Q: The target is a MarR-family DNA-binding transcriptional regulator from Microbacteriaceae: MSESVDDWPLGRLLSMAARLVEHSWNDALEQRGLTHAGLIALHFLDAGPLNQTELARSARVENQTMSRTVERLEREGLVRREADPRDRRRQIVSRTEAGTAAWASTRDLEAELFPRLEHPDHLRAQLIEIIHRSSEGRW

The starting design is a 64-residue minibinder: MSDFEKYLLKMKEQLKQFIKELFEERGEEISDEEAEREAQEFIDENYKYFVLWHIQYGEEVLAQ

Co-folded model of the target and the binder:
């Protein structure tokens, strides 16, 4: 019986490693007032304002989910909502200066957070093999 | 075409080529149209990750 994480099946280790790396990324986002959902919303607003329906469609999430995301971003000062000049019944969402700065601050973050490994080329080769073999069930 | 749309087209072309190579290694053929459809389906199924990866790596996809 395994009594150590080091002895876990490779599939569990792979899943755990992915979650821990993602957790480091999430922590860095939280320090900037962001969730993944918030970051994705800010991403689609980079090209300009969108109403919440358009934003939800671009992010491929339910309108209800996007509404909660926008409310949080607005509360944190990262977006603002204004009446749509083309249709006053609708609200448009745009990034504030703070929202643009928060989004921009994440561009190099992955390179800073991914752990430095002794033999990265060995890991790369094994990840590619896993992807290739697992692809036979999909394709 | 937006930068995001260009990114998705690039990712689709890379996945299409990967799928075609996978079939070729098995001694099988797949049409260009079918490989493109399969690549697009994979992107659609994993859309959130492709968005996050674009944010995380940006234009570096072309340099990688």
């Amino acid at each position: 019986m395994s009594e150590s994480v080091d002895d876990w099946p490779l599939g569990r280790l792979l899943s755990m490693a992915a979650r821990l790396v993602e957790h480091s990324w999430n922590d860095a986002l939280e320090q900037r007032g962001l969730t993944h959902a918030g970051l994705i919303a800010l991403h689609f607003l980079d090209a300009g304002p969108l109403n919440q329906t358009e934003l939800a469609r671009s992010a491929r999430v339910e309108n209800q989910t996007m509404s909660r995301t926008v409310e949080r971003l607005e509360r944190e000062g990262l977006v603002r909502r204004e009446a749509d000049p083309r249709d006053r019944r609708r609200q448009i969402v745009s990034r504030t200066e703070a929202g643009t700065a928060a989004w921009a601050s994440t561009r190099d973050l992955e390179a800073e957070l991914f752990p430095r490994l002794e033999h990265p080329d060995h890991l790369r080769a094994q990840l590619i093999e896993i992807i290739h073999r697992s692809s036979e069930g999909r394709w | 075409m937006s930068d995001f749309e260009k990114y998705l087209l690039k990712m689709k072309e890379q996945l299409k080529q990967f799928i075609k190579e996978l079939f070729e290694e098995r001694g099988e053929e797949i049409s260009d149209e079918e490989a493109e459809r399969e690549a697009q389906e994979f992107i659609d199924e994993n859309y959130k990750y492709f968005v996050l990866w674009h944010i995380q790596y940006g234009e570096e996809v072309l340099a990688q």

How does it sit?

A: All structures and outcomes here are computed, and none is an experimental measurement. The binder's first helix lies against target His132, Ser135 and Trp139. Its second helix pairs acidic side chains with target Arg138 and Arg60, packs against target Ile40, His43 and Phe44, and reaches target Trp25 and Glu110.

Q: What does Leu9Glu + Ile19Val + Arg26Lys + His54Tyr do to the binder?

A: Predicted stability is about unchanged, so the starting design remains the parent, the best so far. Binder Val19 still packs on target Trp139, Lys26 preserves arginine's hydrogen bond to that residue's backbone, and Tyr54 still meets target His43. Binder position 9 has no steady contact either way.

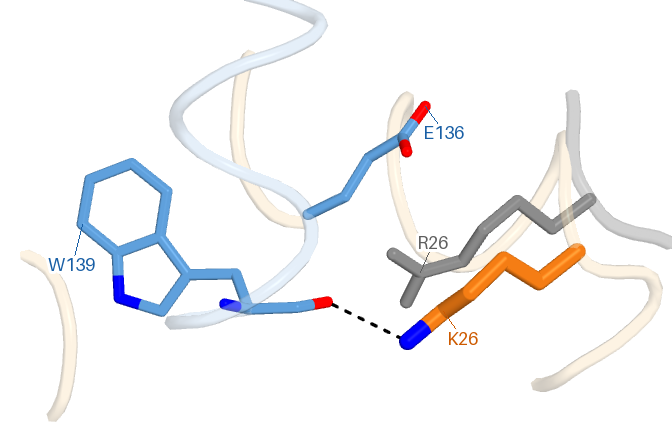
Arg26Lys near target Glu136 and Trp139, with the old side chain gray, the new one orange and target residues blue. These views use one predicted model apiece and draw its polar contacts as dashes; the text follows the consensus of the predictions, so the two can differ.

Q: And Ile19Leu alone?

A: It is predicted to be neutral and is not kept. Both isomers pack on target Trp139, suggesting that the exact branching matters little.

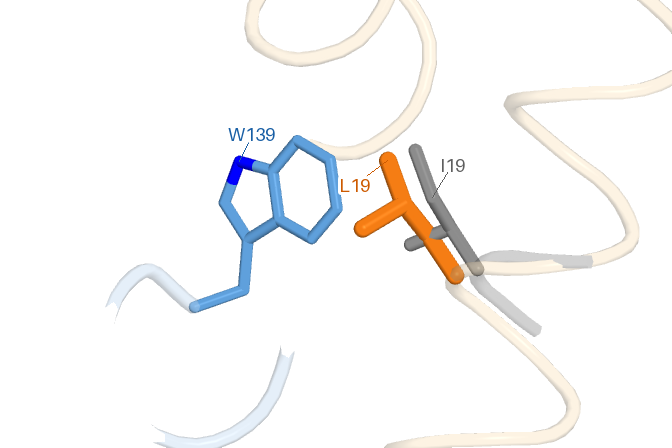
Ile19Leu beside target Trp139.

Q: How about Leu22Asn + Lys48His + Gln56Trp?

A: This variant is predicted to stabilize the complex and becomes the parent. Binder Asn22 trades leucine's packing on target Ser135 and Trp139 for hydrogen bonds to target His132 and Ser135. Binder His48 packs on target Ile40, which lysine only grazed, and hydrogen-bonds to the backbone of target Ala59. Binder Trp56 offers target Trp25 a broader surface than glutamine did. Any of these could contribute.

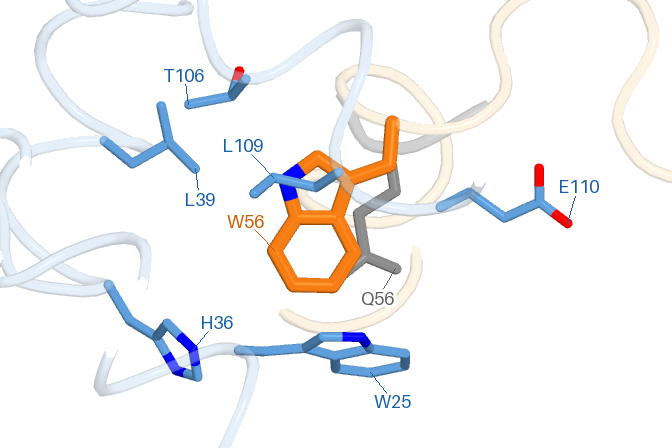
Gln56Trp among target Trp25, His36, Leu39, Thr106, Leu109 and Glu110.

Q: What comes of Glu59Arg?

A: The predicted complex is about as stable, and the parent stays. The arginine forms a salt bridge with target Asp108, where glutamate had no steady partner, so an extra charge pair need not bring a gain.

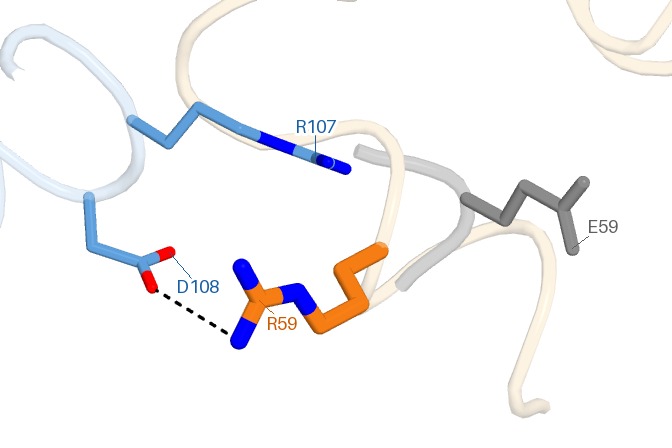
Glu59Arg near target Arg107 and Asp108, with the old binder superimposed on the new pose.

Q: Does His54Phe matter?

A: It makes little predicted difference and is dropped. Phenylalanine packs on target His43 as histidine did, so the ring's nitrogens seem dispensable.

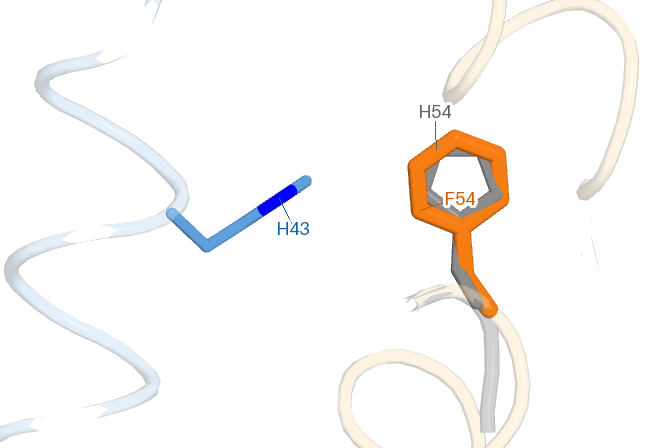
His54Phe beside target His43.

Q: What about Asn22Ala + Glu41Met + Glu45Asp?

A: Together they are predicted to destabilize the complex. Binder Asp45 retains the salt bridge with target Arg138, and position 41 stays marginal. The likeliest cost is binder Ala22, which cannot reproduce asparagine's hydrogen bonds to target His132 and Ser135.

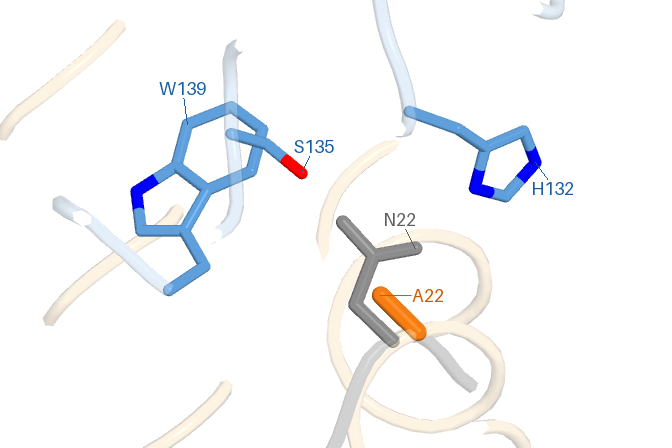
Asn22Ala near target His132, Ser135 and Trp139.

Q: And Glu41Lys + Glu45Leu + Gln64Lys?

A: These are predicted to destabilize the complex. Binder Leu45 gives up the salt bridge with target Arg138, Lys41 loses a faint contact there, and Lys64 finds no partner. Binder Glu38 also stops packing on target Trp139. Nonpolar and positive replacements may suit the arginine's surroundings poorly.

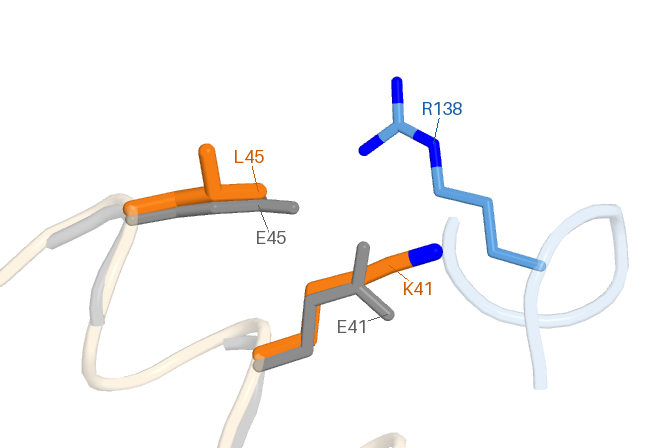
Glu45Leu and Glu41Lys near target Arg138.

Q: How does Asn22Thr + Tyr49His + Trp56Leu fare?

A: It is predicted to destabilize the complex. Binder Thr22 only brushes target Ser135, and His49 has no steady contact. Binder Leu56 still meets target Trp25 and adds packing and a backbone hydrogen bond with target Leu109. Losing asparagine's hydrogen bonds is again a plausible cause, though not an isolated one.

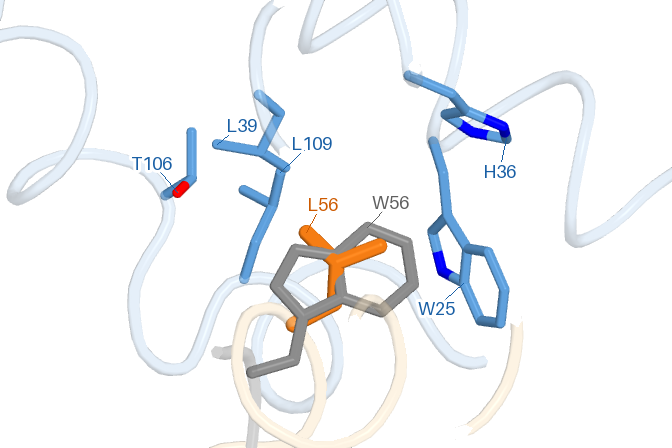
Trp56Leu among target Trp25, His36, Leu39, Thr106 and Leu109.

Q: What happens with Ile19Lys + Glu45Met + Tyr47Lys + Trp56Arg?

A: They are predicted to destabilize the complex severely, leaving no reliable binding arrangement to inspect. In the parent, these positions pack on target Trp139, Phe44 and Trp25 and pair with target Arg138. Putting charges into packing sites while removing an acid probably disrupts several patches at once.

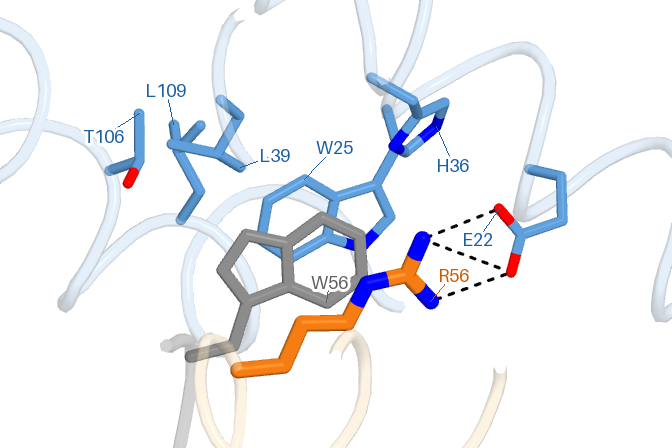
Trp56Arg near target Glu22, Trp25, His36, Leu39, Thr106 and Leu109.

Q: And Arg26Met by itself?

A: That mutation is predicted to destabilize the complex. The hydrogen bond to the backbone of target Trp139 disappears, and methionine merely grazes target Glu136. Since lysine kept that bond, the position appears to need a long, positively charged donor.

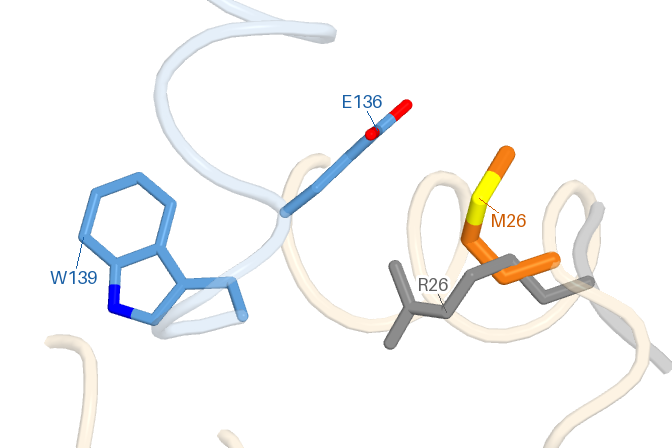
Arg26Met near target Glu136 and Trp139.

Q: What of Phe23Trp + Arg26Leu + Asp44Ala?

A: The combination is predicted to destabilize the complex strongly. Binder Trp23 keeps its packing on target Trp139 and adds a hydrogen bond to its backbone. However, binder Leu26 loses its own bond there, resting on target Glu136 instead, and Ala44 forfeits the salt bridge with target Arg60. These losses probably outweigh the addition.

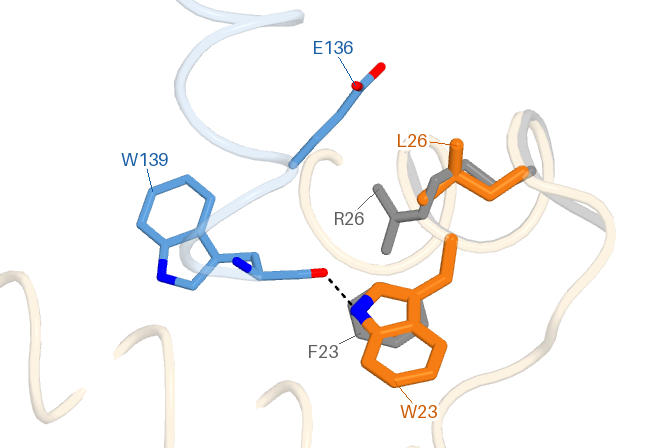
Phe23Trp and Arg26Leu near target Glu136 and Trp139.

Q: How about Glu25Asn + Arg26Tyr + Tyr47Thr?

A: This set is predicted to destabilize the complex greatly, and its placement is too uncertain to read. Binder Glu25 was only a marginal contact, so suspicion falls on losing binder Arg26 and Tyr47, whose ring lay against target Phe44, Ala59 and Arg60.

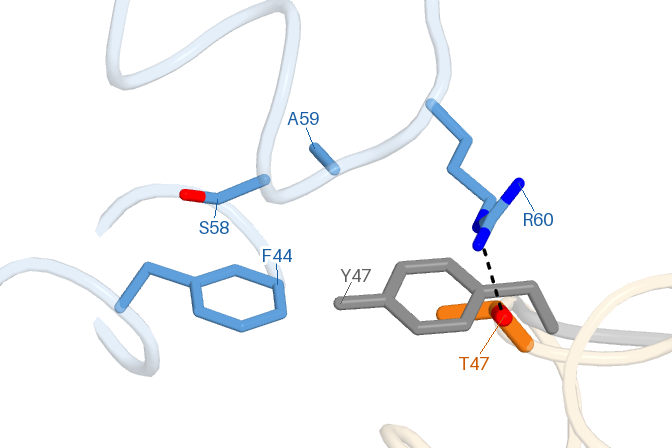
Tyr47Thr near target Phe44, Ser58, Ala59 and Arg60.

Q: And Phe18Leu + Arg26Lys + Tyr47Trp + Trp56Gln?

A: Predicted stability holds about level, and the parent stays. Binder Leu18 still meets target His132, and Lys26 keeps its hydrogen bond. Binder Trp47 preserves packing on target Phe44 and Arg60 and the bond to target Ser58's backbone, so another large aromatic seems acceptable. Binder Gln56 stays on target Trp25 and gains backbone hydrogen bonds with target Asp108 and Leu109.

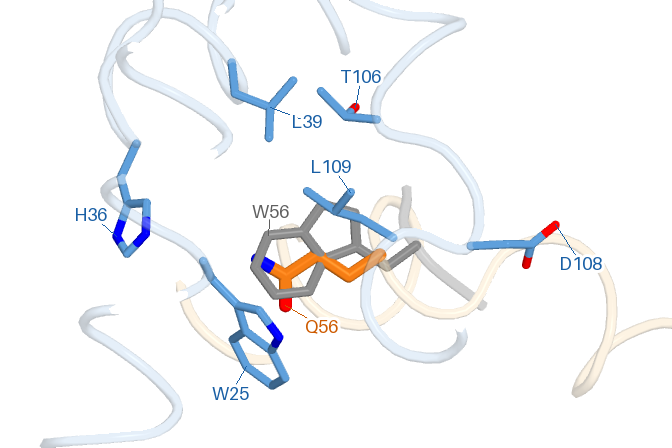
Trp56Gln among target Trp25, His36, Leu39, Thr106, Asp108 and Leu109.

Q: What does Tyr7Phe + Phe18Leu + Ile19Val + Glu25Lys do?

A: It is predicted to stabilize the complex and takes over as parent. Binder Leu18 exchanges target Ile131 for Ser135 while keeping His132 and Trp139. Binder Val19 stays on target Trp139, and Phe7 has no steady contact. Binder Asn22 shifts a hydrogen bond from target His132 to the backbone of Ser135. Binder Lys25 only grazes target Glu136, but replacing an acid with a base nearby may help. No single mutation can be credited.

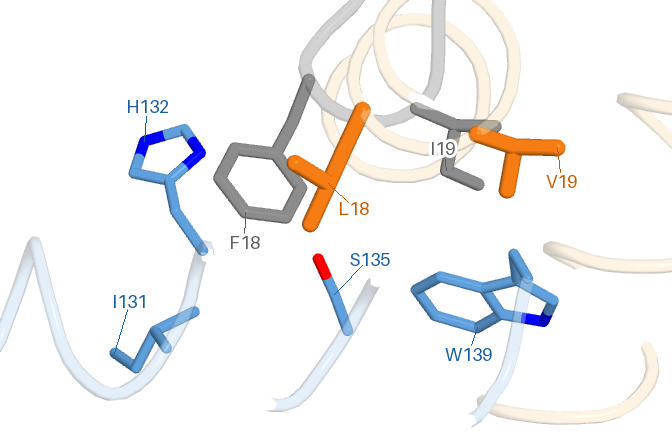
Phe18Leu and Ile19Val near target Ile131, His132, Ser135 and Trp139.

Q: And Tyr57His?

A: On its own it is predicted to stabilize the complex, and it is carried forward. Like tyrosine, histidine packs on and hydrogen-bonds to target Glu110, while binder Trp56 gains a hydrogen bond to the backbone of target Thr106. The smaller ring may let its neighbor settle more closely.

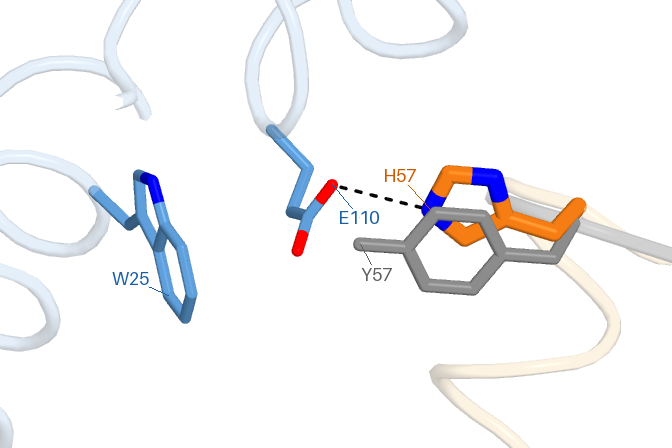
Tyr57His near target Trp25 and Glu110.

Q: What follows from Phe42Tyr + Asp44Lys + Glu45Tyr?

A: They are predicted to destabilize the complex sharply. Binder Tyr42 still packs on target Trp139, but the salt bridges to target Arg60 and Arg138 both vanish. Binder Lys44 also brings a positive charge near target Arg60, which is probably unfavorable.

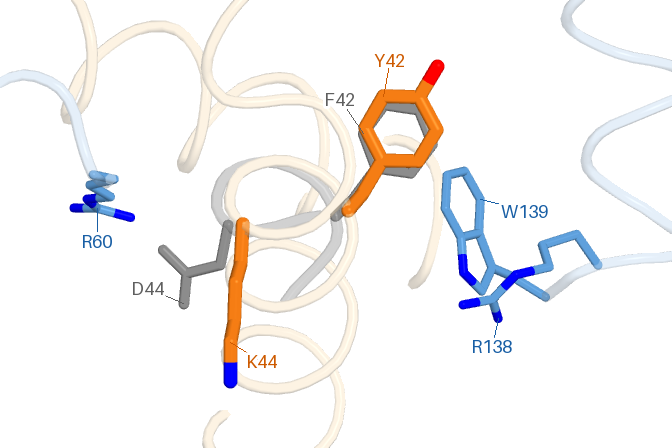
Phe42Tyr and Asp44Lys near target Arg60, Arg138 and Trp139.

Q: How about Arg26Leu + His54Met + His57Asn?

A: This variant is predicted to destabilize the complex by a wide margin. Binder Leu26 loses the bond to target Trp139, Met54 scarcely reaches target His43, and Asn57 lets go of target Glu110. Binder Trp56 also loses its bond to target Thr106. Both helices lose contacts, so the cost may be shared.

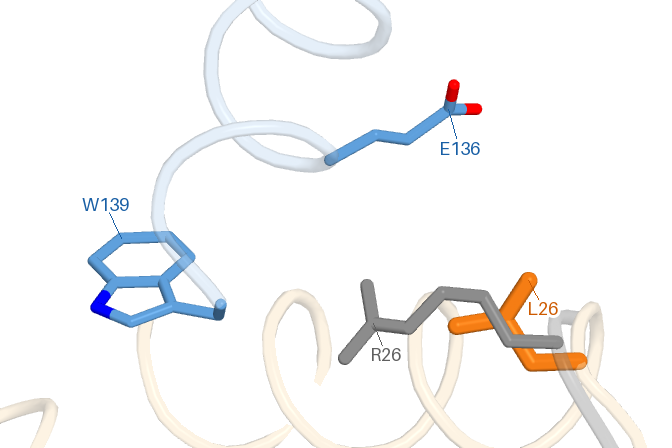
Arg26Leu near target Glu136 and Trp139.

Q: And Glu41Asn + Glu45Asn + His54Tyr?

A: The prediction shows little change, and the parent stays. Binder Tyr54 keeps the packing on target His43, while Asn41 and Asn45 make little or no contact with target Arg138. That salt bridge therefore seems dispensable, at least with small polar replacements.

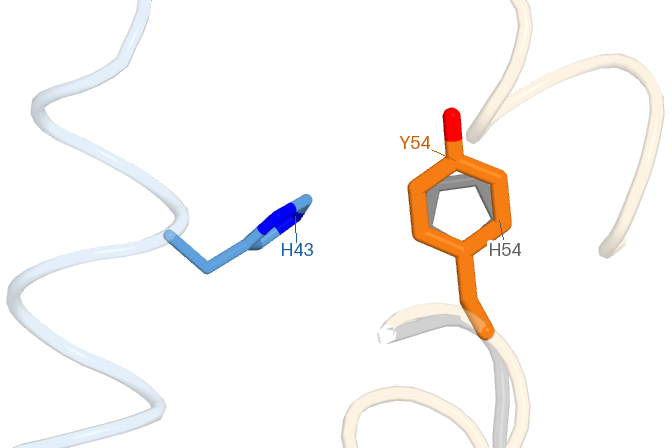
His54Tyr beside target His43.

Q: What does Leu15Met do?

A: It is predicted to destabilize the complex. Methionine packs on target Trp139, which leucine only brushed, while distant binder Trp56 loses its hydrogen bond to target Thr106. The local contacts do not explain the result.

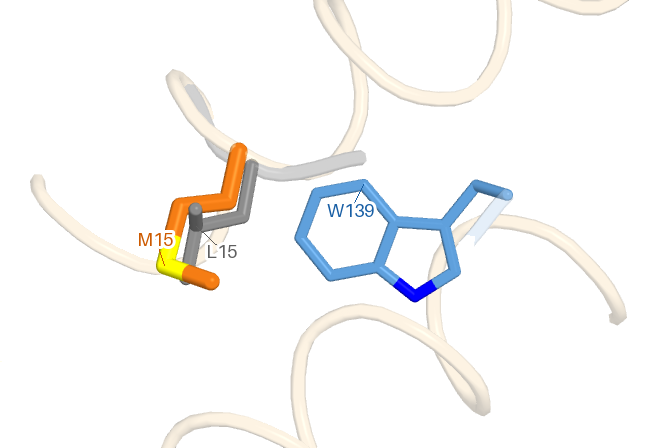
Leu15Met beside target Trp139.

Q: Which design comes out best?

A: It carries Tyr7Phe + Phe18Leu + Ile19Val + Leu22Asn + Glu25Lys + Lys48His + Gln56Trp + Tyr57His. It is predicted to stabilize the complex greatly relative to the start, with a confidently modelled interface in which binder Lys25 forms a salt bridge with target Glu136.

Its sequence is: MSDFEKFLLKMKEQLKQLVKENFEKRGEEISDEEAEREAQEFIDENYHYFVLWHIWHGEEVLAQ

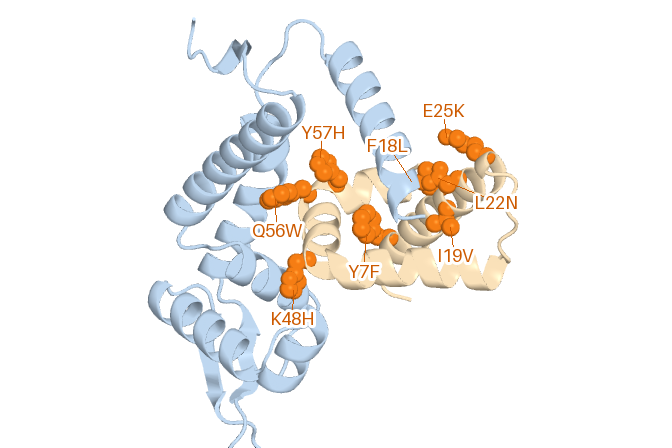
The final complex, with the target pale blue, the binder pale orange and side chains that differ from the start as orange spheres.

Q: What does this target want from a binder?

A: Around target Trp139, the predictions favor nonpolar side chains at binder positions 18, 19, 23 and 42, with arginine or lysine at 26 to bond to its backbone. They also favor binder Asn22 against target Ser135 and an acid at binder 44 facing target Arg60, though both were changed only in combinations.

Further along, they favor a large aromatic at binder 47 against target Phe44, a ring at binder 54 against target His43, and binder His57 beside target Glu110. Binder His48 and Trp56 belong to the best design without individual credit. Binder Val51, Leu52 and Ile55 supply hydrophobic packing across target His36 to Phe44 but were never varied.

The predictions argue against nonpolar residues at binder 26 and methionine at 15. Less certainly, they disfavor charges in the packing sites, a positive charge facing target Arg60, and bulky or hydrophobic replacements at binder 45, where asparagine is tolerated.